# Side-chain replacements in a minibinder against PqqD

The starting design is a 63-residue minibinder that lays a strand alongside a strand of its target, the bacterial pyrroloquinoline quinone biosynthesis peptide chaperone PqqD. All structures and outcomes here are computed predictions, with no binding measured.

Target sequence: MSTIENHARPRLVRGVRLRWDDLRKLHWLLIPEGALQLNSTAAAILALCNGERTLNAIAAELQKQYQGENVVEDVRHLLSRISKRGLLIVEGIEPEPLPPTEKSNFSSGADLN

Starting binder: LYFYIFFVSRRNIPLMFEAQAEFLRSKGIKHKPYEPLSEEPHRVLNKNQDEFQRFADEYVARQ

Structure prediction before any mutation:
């Protein structure tokens, strides 16, 4: 199991979606095989995993909202679990899959992240 | 800060909530299936994520 480096820029693979479940008061990451059950903190971390932020930057953003020790290590631990399921892409490990939005010239902010 | 993630196949969502309650009980925490997790259950699941995932997979397989 590889360790995600502090300067890596993790991104969720294509085809997964974060969703709030108001009935159960929890978050899901929807994937083809099923879903990952998430609490609010996990969902907040994964929402920042769009290839734009380093691990350190993700942790710094969370530190603004949450008080705690080892925020970087908590983020690394969660992302390692996501990566173990093949759901995370880290810059420099494999060629970027065809991103649907980044290759088009923006028509007017079609999407986002 | 604490978090959890647990995989469940679409078919097995109810069993995963049952396994979660059983796992928490084995750790001394009373928890009803489908009840929202309070702070102590979150902490226990966060500290034992791999153990719970294995437990849940086995629980589902025995059904």
């Amino acid at each position: 199991m590889s360790t995600i480096e502090n300067h890596a820029r993790p991104r969720l693979v294509r085809g997964v979606r974060l969703r709030w479940d108001d009935l159960r008061k929890l978050h899901w990451l929807l994937i083809p095989e099923g879903a990952l059950q998430l609490n609010s903190t996990a969902a907040a971390i994964l929402a920042l995993c769009n290839g734009e932020r380093t691990l350190n930057a993700i942790a710094a953003e969370l530190q603004k909202q949450y008080q705690g020790e080892n925020v970087v290590e908590d983020v690394r631990h969660l992302l390692s679990r996501i990566s173990k399921r093949g759901l995370l892409i880290v810059e420099g490990i494999e060629p970027e899959p065809l991103p649907p939005t980044e290759k088009s010239n923006f028509s007017s902010g079609a999407d986002l992240n | 800060l604490y978090f959890y993630i647990f995989f469940v196949s679409r078919r097995n969502i109810p069993l995963m909530f049952e396994a979660q309650a059983e796992f928490l009980r084995s750790k001394g925490i009373k928890h009803k299936p489908y009840e929202p997790l309070s702070e102590e259950p979150h902490r226990v699941l966060n500290k034992n994520q791999d153990e719970f995932q294995r437990f849940a997979d086995e629980y589902v397989a025995r059904q």

The backbones of binder Phe6 and Val8 pair with target Gln37 and Ala35, while binder Phe3, Ile5 and Phe7 rest against the neighbouring target surface. The binder's first helix covers target Trp28, and its third helix meets target Arg81. Each design below is made from, and compared with, the best so far, called the parent.

## 1. Phe7Leu

With Phe7Leu in the binder's strand, predicted binding is unchanged. The smaller leucine keeps contact with target Leu36 and Arg85 but no longer reaches Ile31 or Glu33, and binder Arg10 loses its hydrogen bond to target Pro32. An aliphatic side chain seems sufficient here, but it offers no gain, so Phe7 stays.

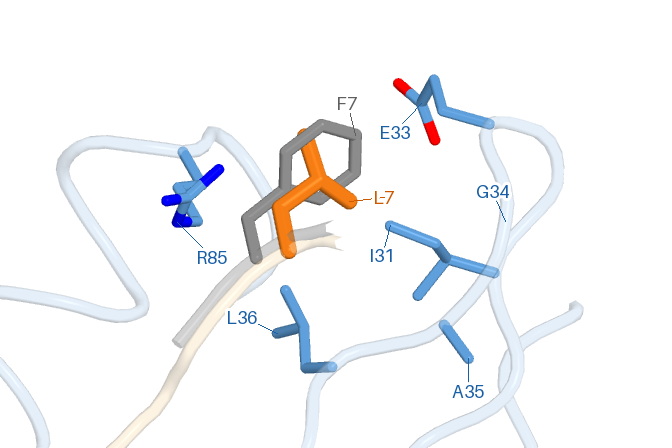
Phe7Leu, with the old side chain in gray, the new one in orange and target residues, including Ile31, Glu33, Leu36 and Arg85, in blue. Here and below, any dashes link polar atoms that lie close in one sampled model; only those that persist from model to model count as bonds in the text.

## 2. Ile29Leu

Ile29Leu, in a binder loop, is predicted to be harmless. Neither isomer makes lasting contact with the target, which probably explains the indifference. The hydrogen bond from binder Arg10 drops out here too, and the parent is kept.

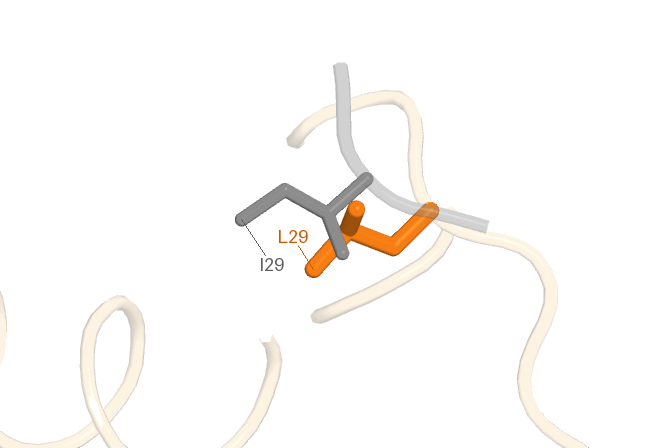
Ile29Leu, with no target residue near enough to show.

## 3. Arg10Leu

Arg10Leu, in the loop after the binder's strand, leaves predicted binding unchanged. A hydrogen bond to the backbone of target Pro32 gives way to packing against target Gly34. Either the two are of similar value or neither matters much. Arg10 remains.

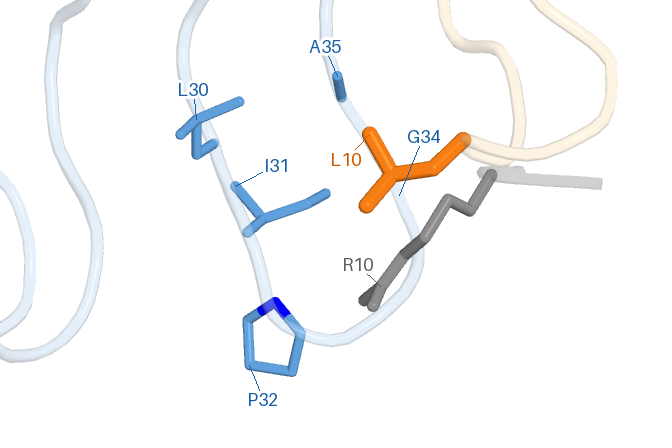
Arg10Leu beside target Ile31, Pro32 and Gly34.

## 4. Tyr2His

Tyr2His, near the binder's N-terminus, is expected to neither help nor hurt. The backbone at this position still hydrogen-bonds to target Asn39 but lets go of Thr41, while binder His42 gains contact with target Asn39. The replacement is not carried forward.

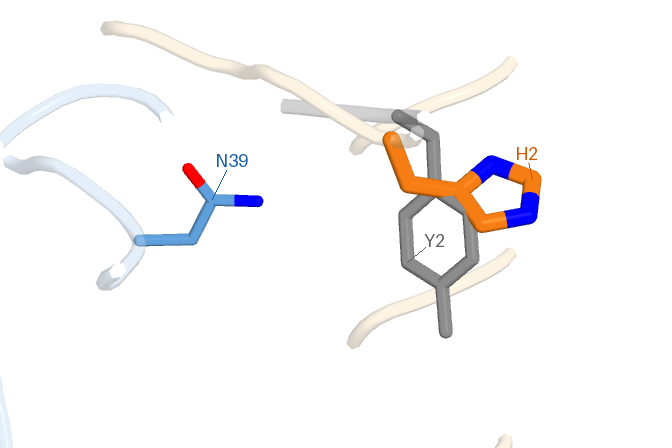
Tyr2His next to target Asn39.

## 5. Gln20Thr

Gln20Thr, in the binder's first helix, makes no real difference to predicted binding. Glutamine only grazes target Gln37 and the shorter threonine has no consistent partner, so there is apparently little to lose. The parent stands.

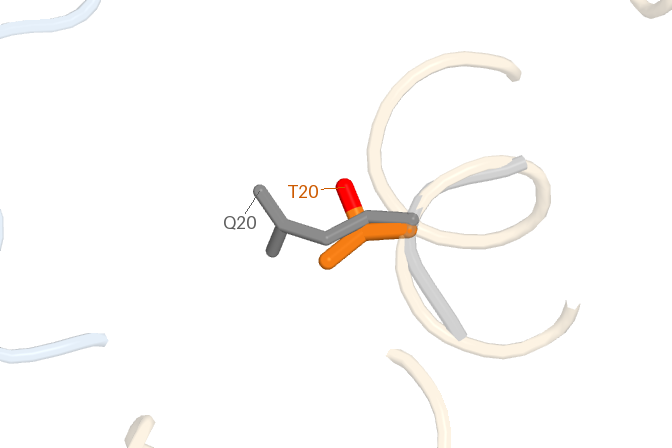
Gln20Thr, with the old binder laid onto the new pose and no target residue near enough to show.

## 6. Gln49Trp

Gln49Trp, in the binder's third helix, is expected to reduce affinity. Glutamine lies against target Arg81 and hydrogen-bonds to it, whereas the tryptophan design cannot be placed reliably on the target. A bulky indole lacks the amide oxygen that can accept a bond from arginine, which may explain the loss.

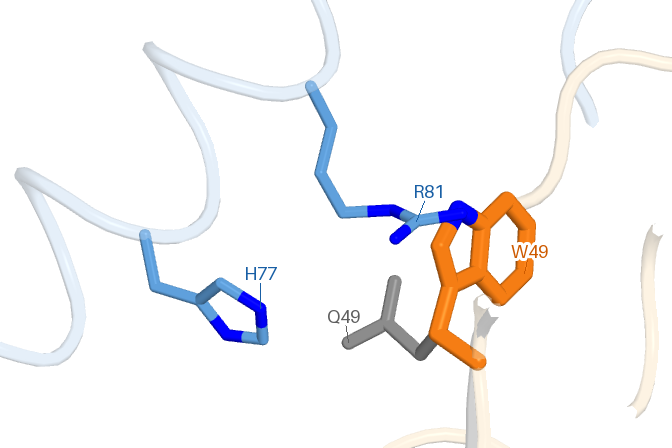
Gln49Trp laid onto the parent's pose, near target His77 and Arg81.

## 7. Gln49Tyr

With Gln49Tyr, predicted binding is reduced. The binding mode is uncertain, leaving no new contacts to interpret. Tyrosine can form hydrogen bonds, but its hydroxyl sits at the end of a rigid ring and may be unable to meet target Arg81 as glutamine does. Gln49 stays.

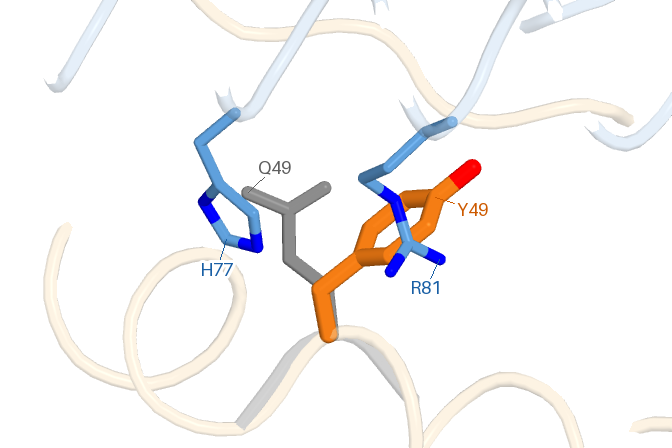
Gln49Tyr laid onto the parent's pose, near target His77 and Arg81.

## 8. Arg54Lys

Arg54Lys, further along the third helix, is predicted to be harmless. The positive charge is preserved and neither side chain engages the target steadily. Binder Arg10 again loses its bond to target Pro32 at no evident cost, suggesting that this bond is dispensable. The parent is retained.

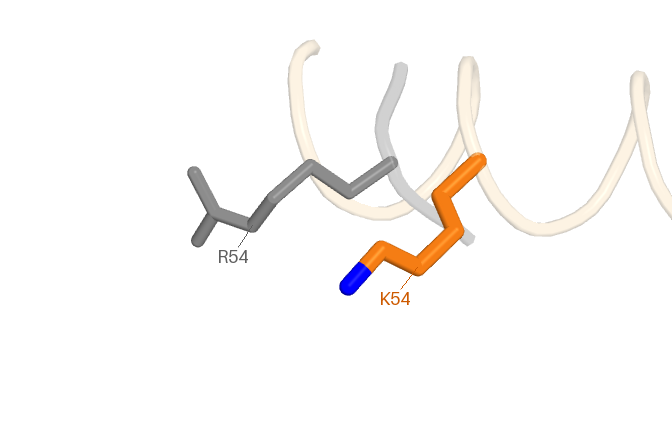
Arg54Lys, with no target residue near enough to show.

## 9. Ile5Phe

Ile5Phe, in the binder's strand, is expected to enhance affinity greatly. Isoleucine sits against target Leu38, Leu78, Arg81 and Ile82, between a strand and a helix. Phenylalanine keeps these partners, extends to target Leu36 and Arg85, and adds a backbone hydrogen bond to Arg81. The larger ring probably fills this mostly hydrophobic groove more completely.

The neighbours adjust as well. Binder Tyr4 gains backbone pairing with target Asn39, binder Phe3 trades target Ala42 for Ile45 and Val71, and binder Leu1 releases target Asp74. This design becomes the parent.

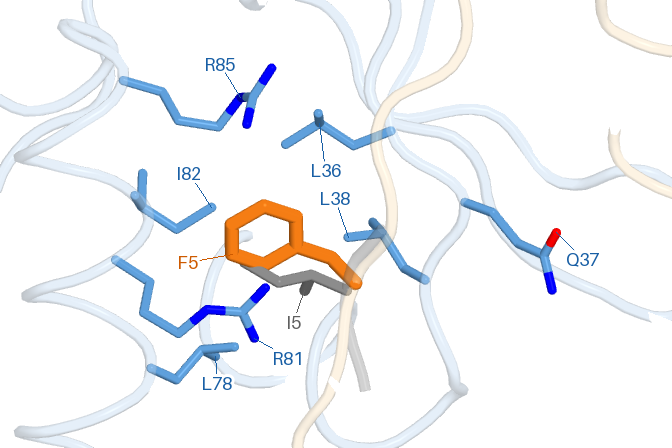
Ile5Phe among target Leu36, Leu38, Leu78, Arg81, Ile82 and Arg85.

## 10. Pro36Val

With Pro36Val, in a binder loop, predicted binding is improved. Proline touches target Lys25, while valine touches both Lys25 and Arg24, and binder Tyr34 also settles against target Arg24. Removing proline's backbone constraint may let the loop fit better against the long aliphatic stems of these basic residues. Val36 is carried forward with Phe5.

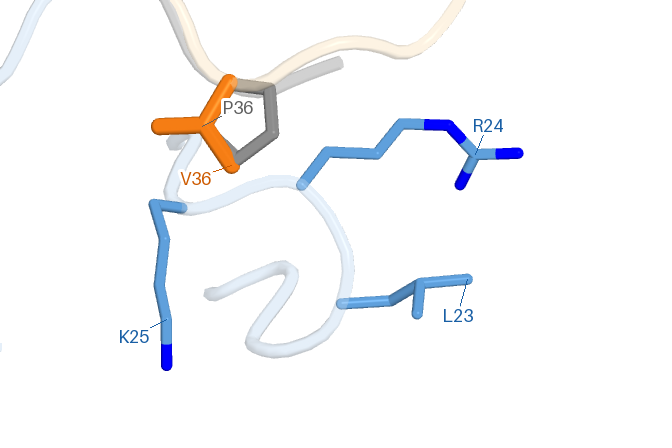
Pro36Val beside target Leu23, Arg24 and Lys25.

## 11. Gln49Ala

Gln49Ala is predicted to be very harmful. Alanine cannot reproduce glutamine's side-chain hydrogen bond to target Arg81, and the design has no dependable placement. Since small and large replacements both hurt, bulk alone is an unlikely explanation, and the glutamine contact itself seems to matter.

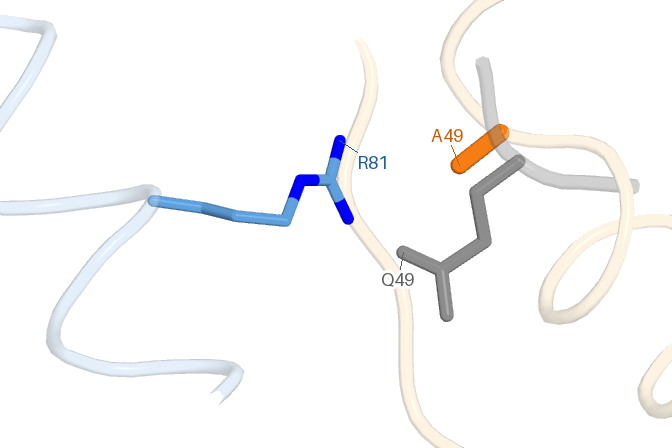
Gln49Ala next to target Arg81.

## 12. Phe6Ser

Phe6Ser, in the binder's strand, sharply reduces predicted binding. The parent's contact here is backbone pairing with target Gln37, which serine could in principle keep, yet the complex becomes uncertain. The contacts do not explain this. The ring may support the strand or the binder's own fold.

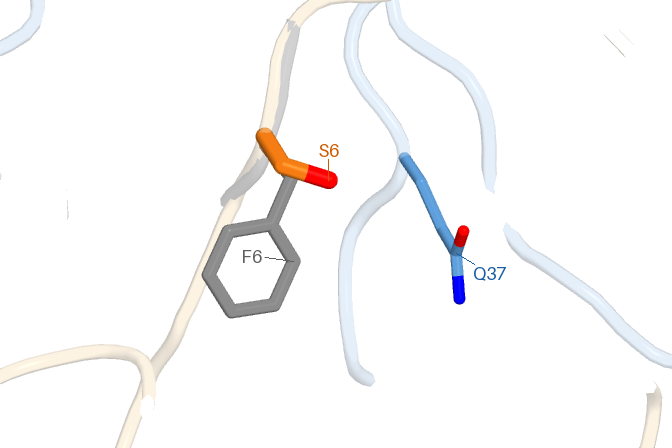
Phe6Ser opposite target Gln37.

## 13. Tyr2His

Tyr2His, now on the parent carrying Phe5 and Val36, is expected to hurt badly. Its backbone bonds to target Asn39 and Thr41 persist, and binder Phe3 and Met16 even gain contact with target Leu78 and Trp28, respectively, so the contacts offer no explanation. The same replacement is neutral in design 4, a warning that tolerance need not transfer between parents. Tyr2 stays.

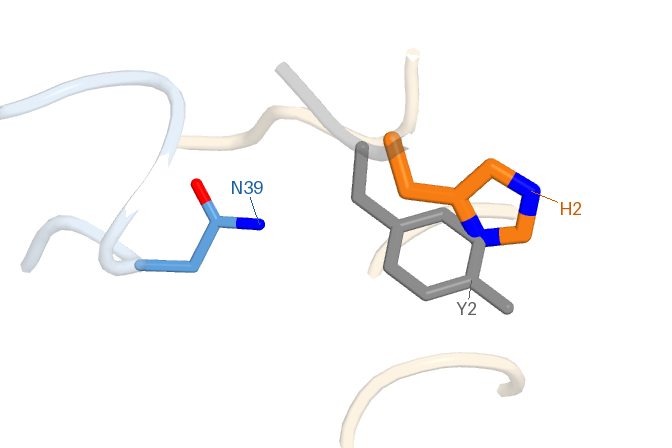
Tyr2His beside target Asn39.

## 14. Asp50Tyr

Asp50Tyr, in the binder's third helix, is expected to reduce affinity greatly. The aspartate forms a salt bridge with target Arg81 in the starting design but only brushes it in this parent, and the tyrosine design has no reliable pose. Losing a negative charge near the arginine or adding bulk could be responsible, though so light a contact hardly settles the question.

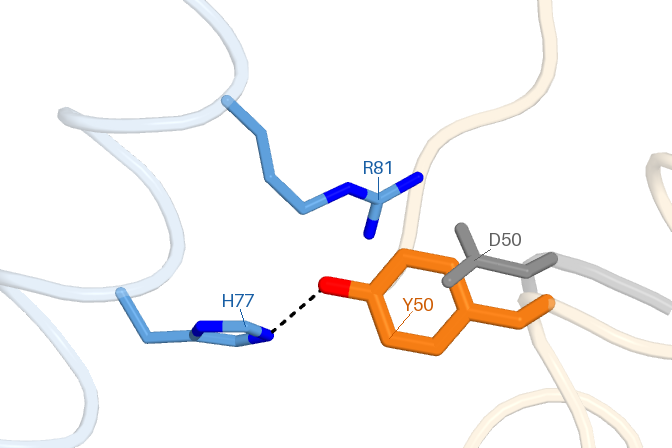
Asp50Tyr near target His77 and Arg81.

## 15. Phe6Lys

With Phe6Lys, predicted binding is much reduced. The binder's position is too uncertain to tell whether backbone pairing with target Gln37 survives. Long, charged lysine and small, polar serine both fare poorly, which fits a structural role for the hydrophobic ring. Phe6 is kept.

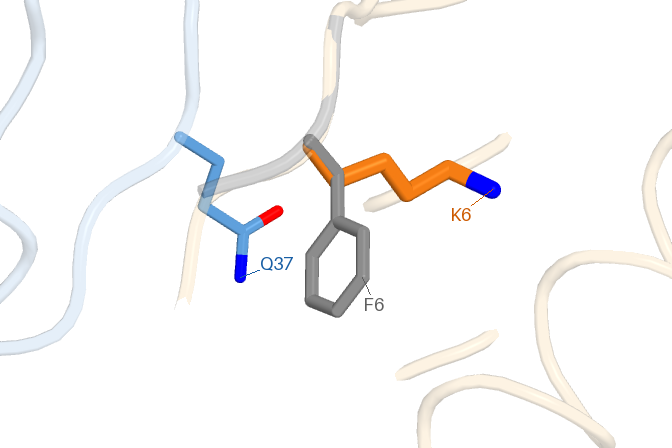
Phe6Lys opposite target Gln37.

## 16. Gln53Tyr

Gln53Tyr, in the third helix, is predicted to be strongly harmful. Glutamine makes only glancing contact with target Arg85, and the new design cannot be positioned with confidence. The cause is unclear, though the aromatic replacements at binder positions 49 and 50 also suggest that this part of the helix accommodates rings poorly.

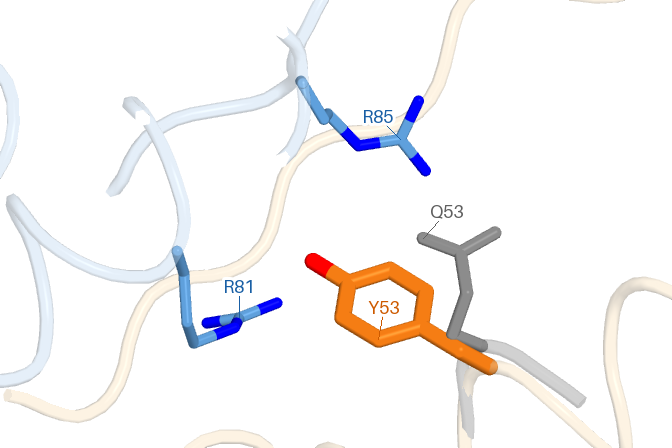
Gln53Tyr laid onto the parent's pose, near target Arg81 and Arg85.

## 17. Phe5Glu

Phe5Glu is expected to hurt. Glutamate forms salt bridges with target Arg81 and Arg85 and still touches Leu78 and Ile82, but it gives up Leu36 and Leu38. Binder Leu1 regains target Asp74, while binder Phe3 loses target Ile45, binder Tyr4 loses its backbone pairing with target Asn39, and binder Phe7 leaves target Arg85.

Pairing charges at the rim apparently cannot make up for removing a hydrophobic ring from the groove, perhaps because a partly buried carboxylate must shed its water. Phe5 stays.

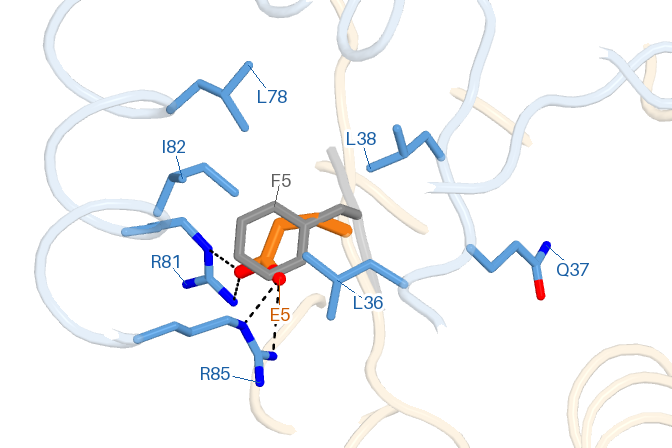
Phe5Glu among target Leu36, Leu38, Leu78, Arg81, Ile82 and Arg85.

## 18. Phe7Asp

Phe7Asp greatly reduces predicted binding. Aspartate keeps contact with target Leu36 and forms a salt bridge with Arg85, but loses Ile31 and Glu33, while binder Arg10 picks up target Gly34. Leucine sheds the same partners harmlessly in design 1, albeit on an earlier parent, so the likelier problem is placing a charge against a hydrophobic surface. The parent is kept.

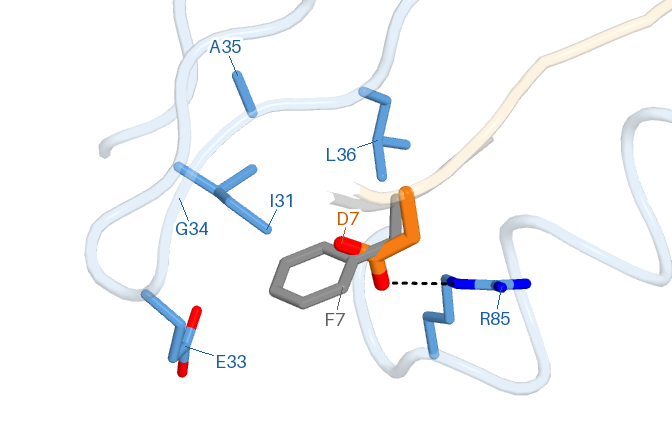
Phe7Asp near target Ile31, Glu33, Leu36 and Arg85.

## 19. Met16Phe

Met16Phe, in the binder's first helix, is predicted to be helpful. In the parent, methionine only skims target Gln37, whereas phenylalanine rests against it, plausibly because a flat, rigid ring offers a broader surface. Binder Arg10 also recovers its bond to the backbone of target Pro32, though earlier designs suggest that counts for little. The replacement is kept.

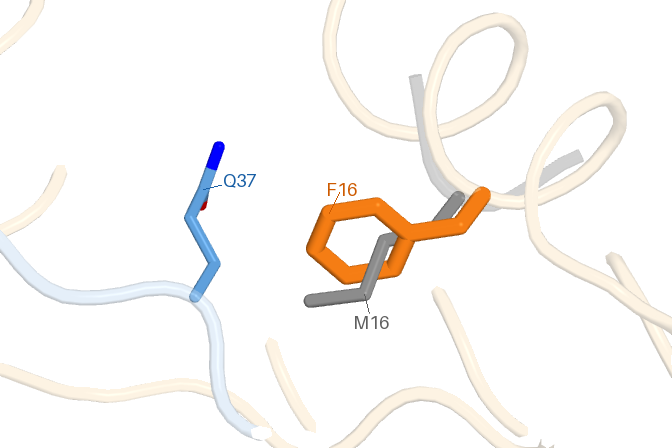
Met16Phe beside target Gln37.

## The best design and what the predictions favor

Design 19 ranks highest. It combines Ile5Phe, Pro36Val and Met16Phe, and its predicted binding is greatly improved over the start, with a confidently modelled interface.

Final binder: LYFYFFFVSRRNIPLFFEAQAEFLRSKGIKHKPYEVLSEEPHRVLNKNQDEFQRFADEYVARQ

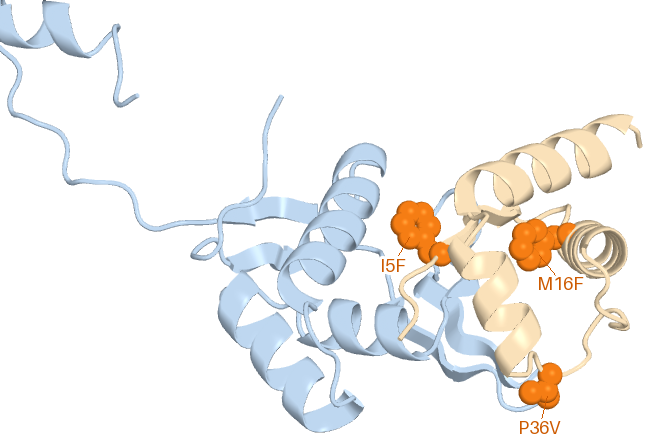
The whole final complex, with the target in pale blue, the binder in pale orange and the side chains that differ from the start as orange spheres.

The predictions favor a binder whose backbone pairs with target Ala35, Gln37 and Asn39 and which places hydrophobic side chains between that segment and the helix bearing target Leu78 and Ile82. At binder position 5, phenylalanine is the best residue tried. Position 7 suits phenylalanine or, on the starting parent, leucine, and position 6 favors phenylalanine over serine or lysine even though its target contact is through the backbone.

Around this core, the predictions favor binder Gln49 hydrogen-bonded to target Arg81, binder Phe16 against target Gln37, and binder Val36 beside target Lys25, with binder Tyr2 left in place. Binder positions 10, 20, 29 and 54 each tolerate the one replacement tried. The changes to avoid are aromatic rings at binder positions 49, 50 and 53, trimming Gln49 to alanine, and acidic residues at positions 5 and 7, where predicted binding falls despite new salt bridges to the target's arginines.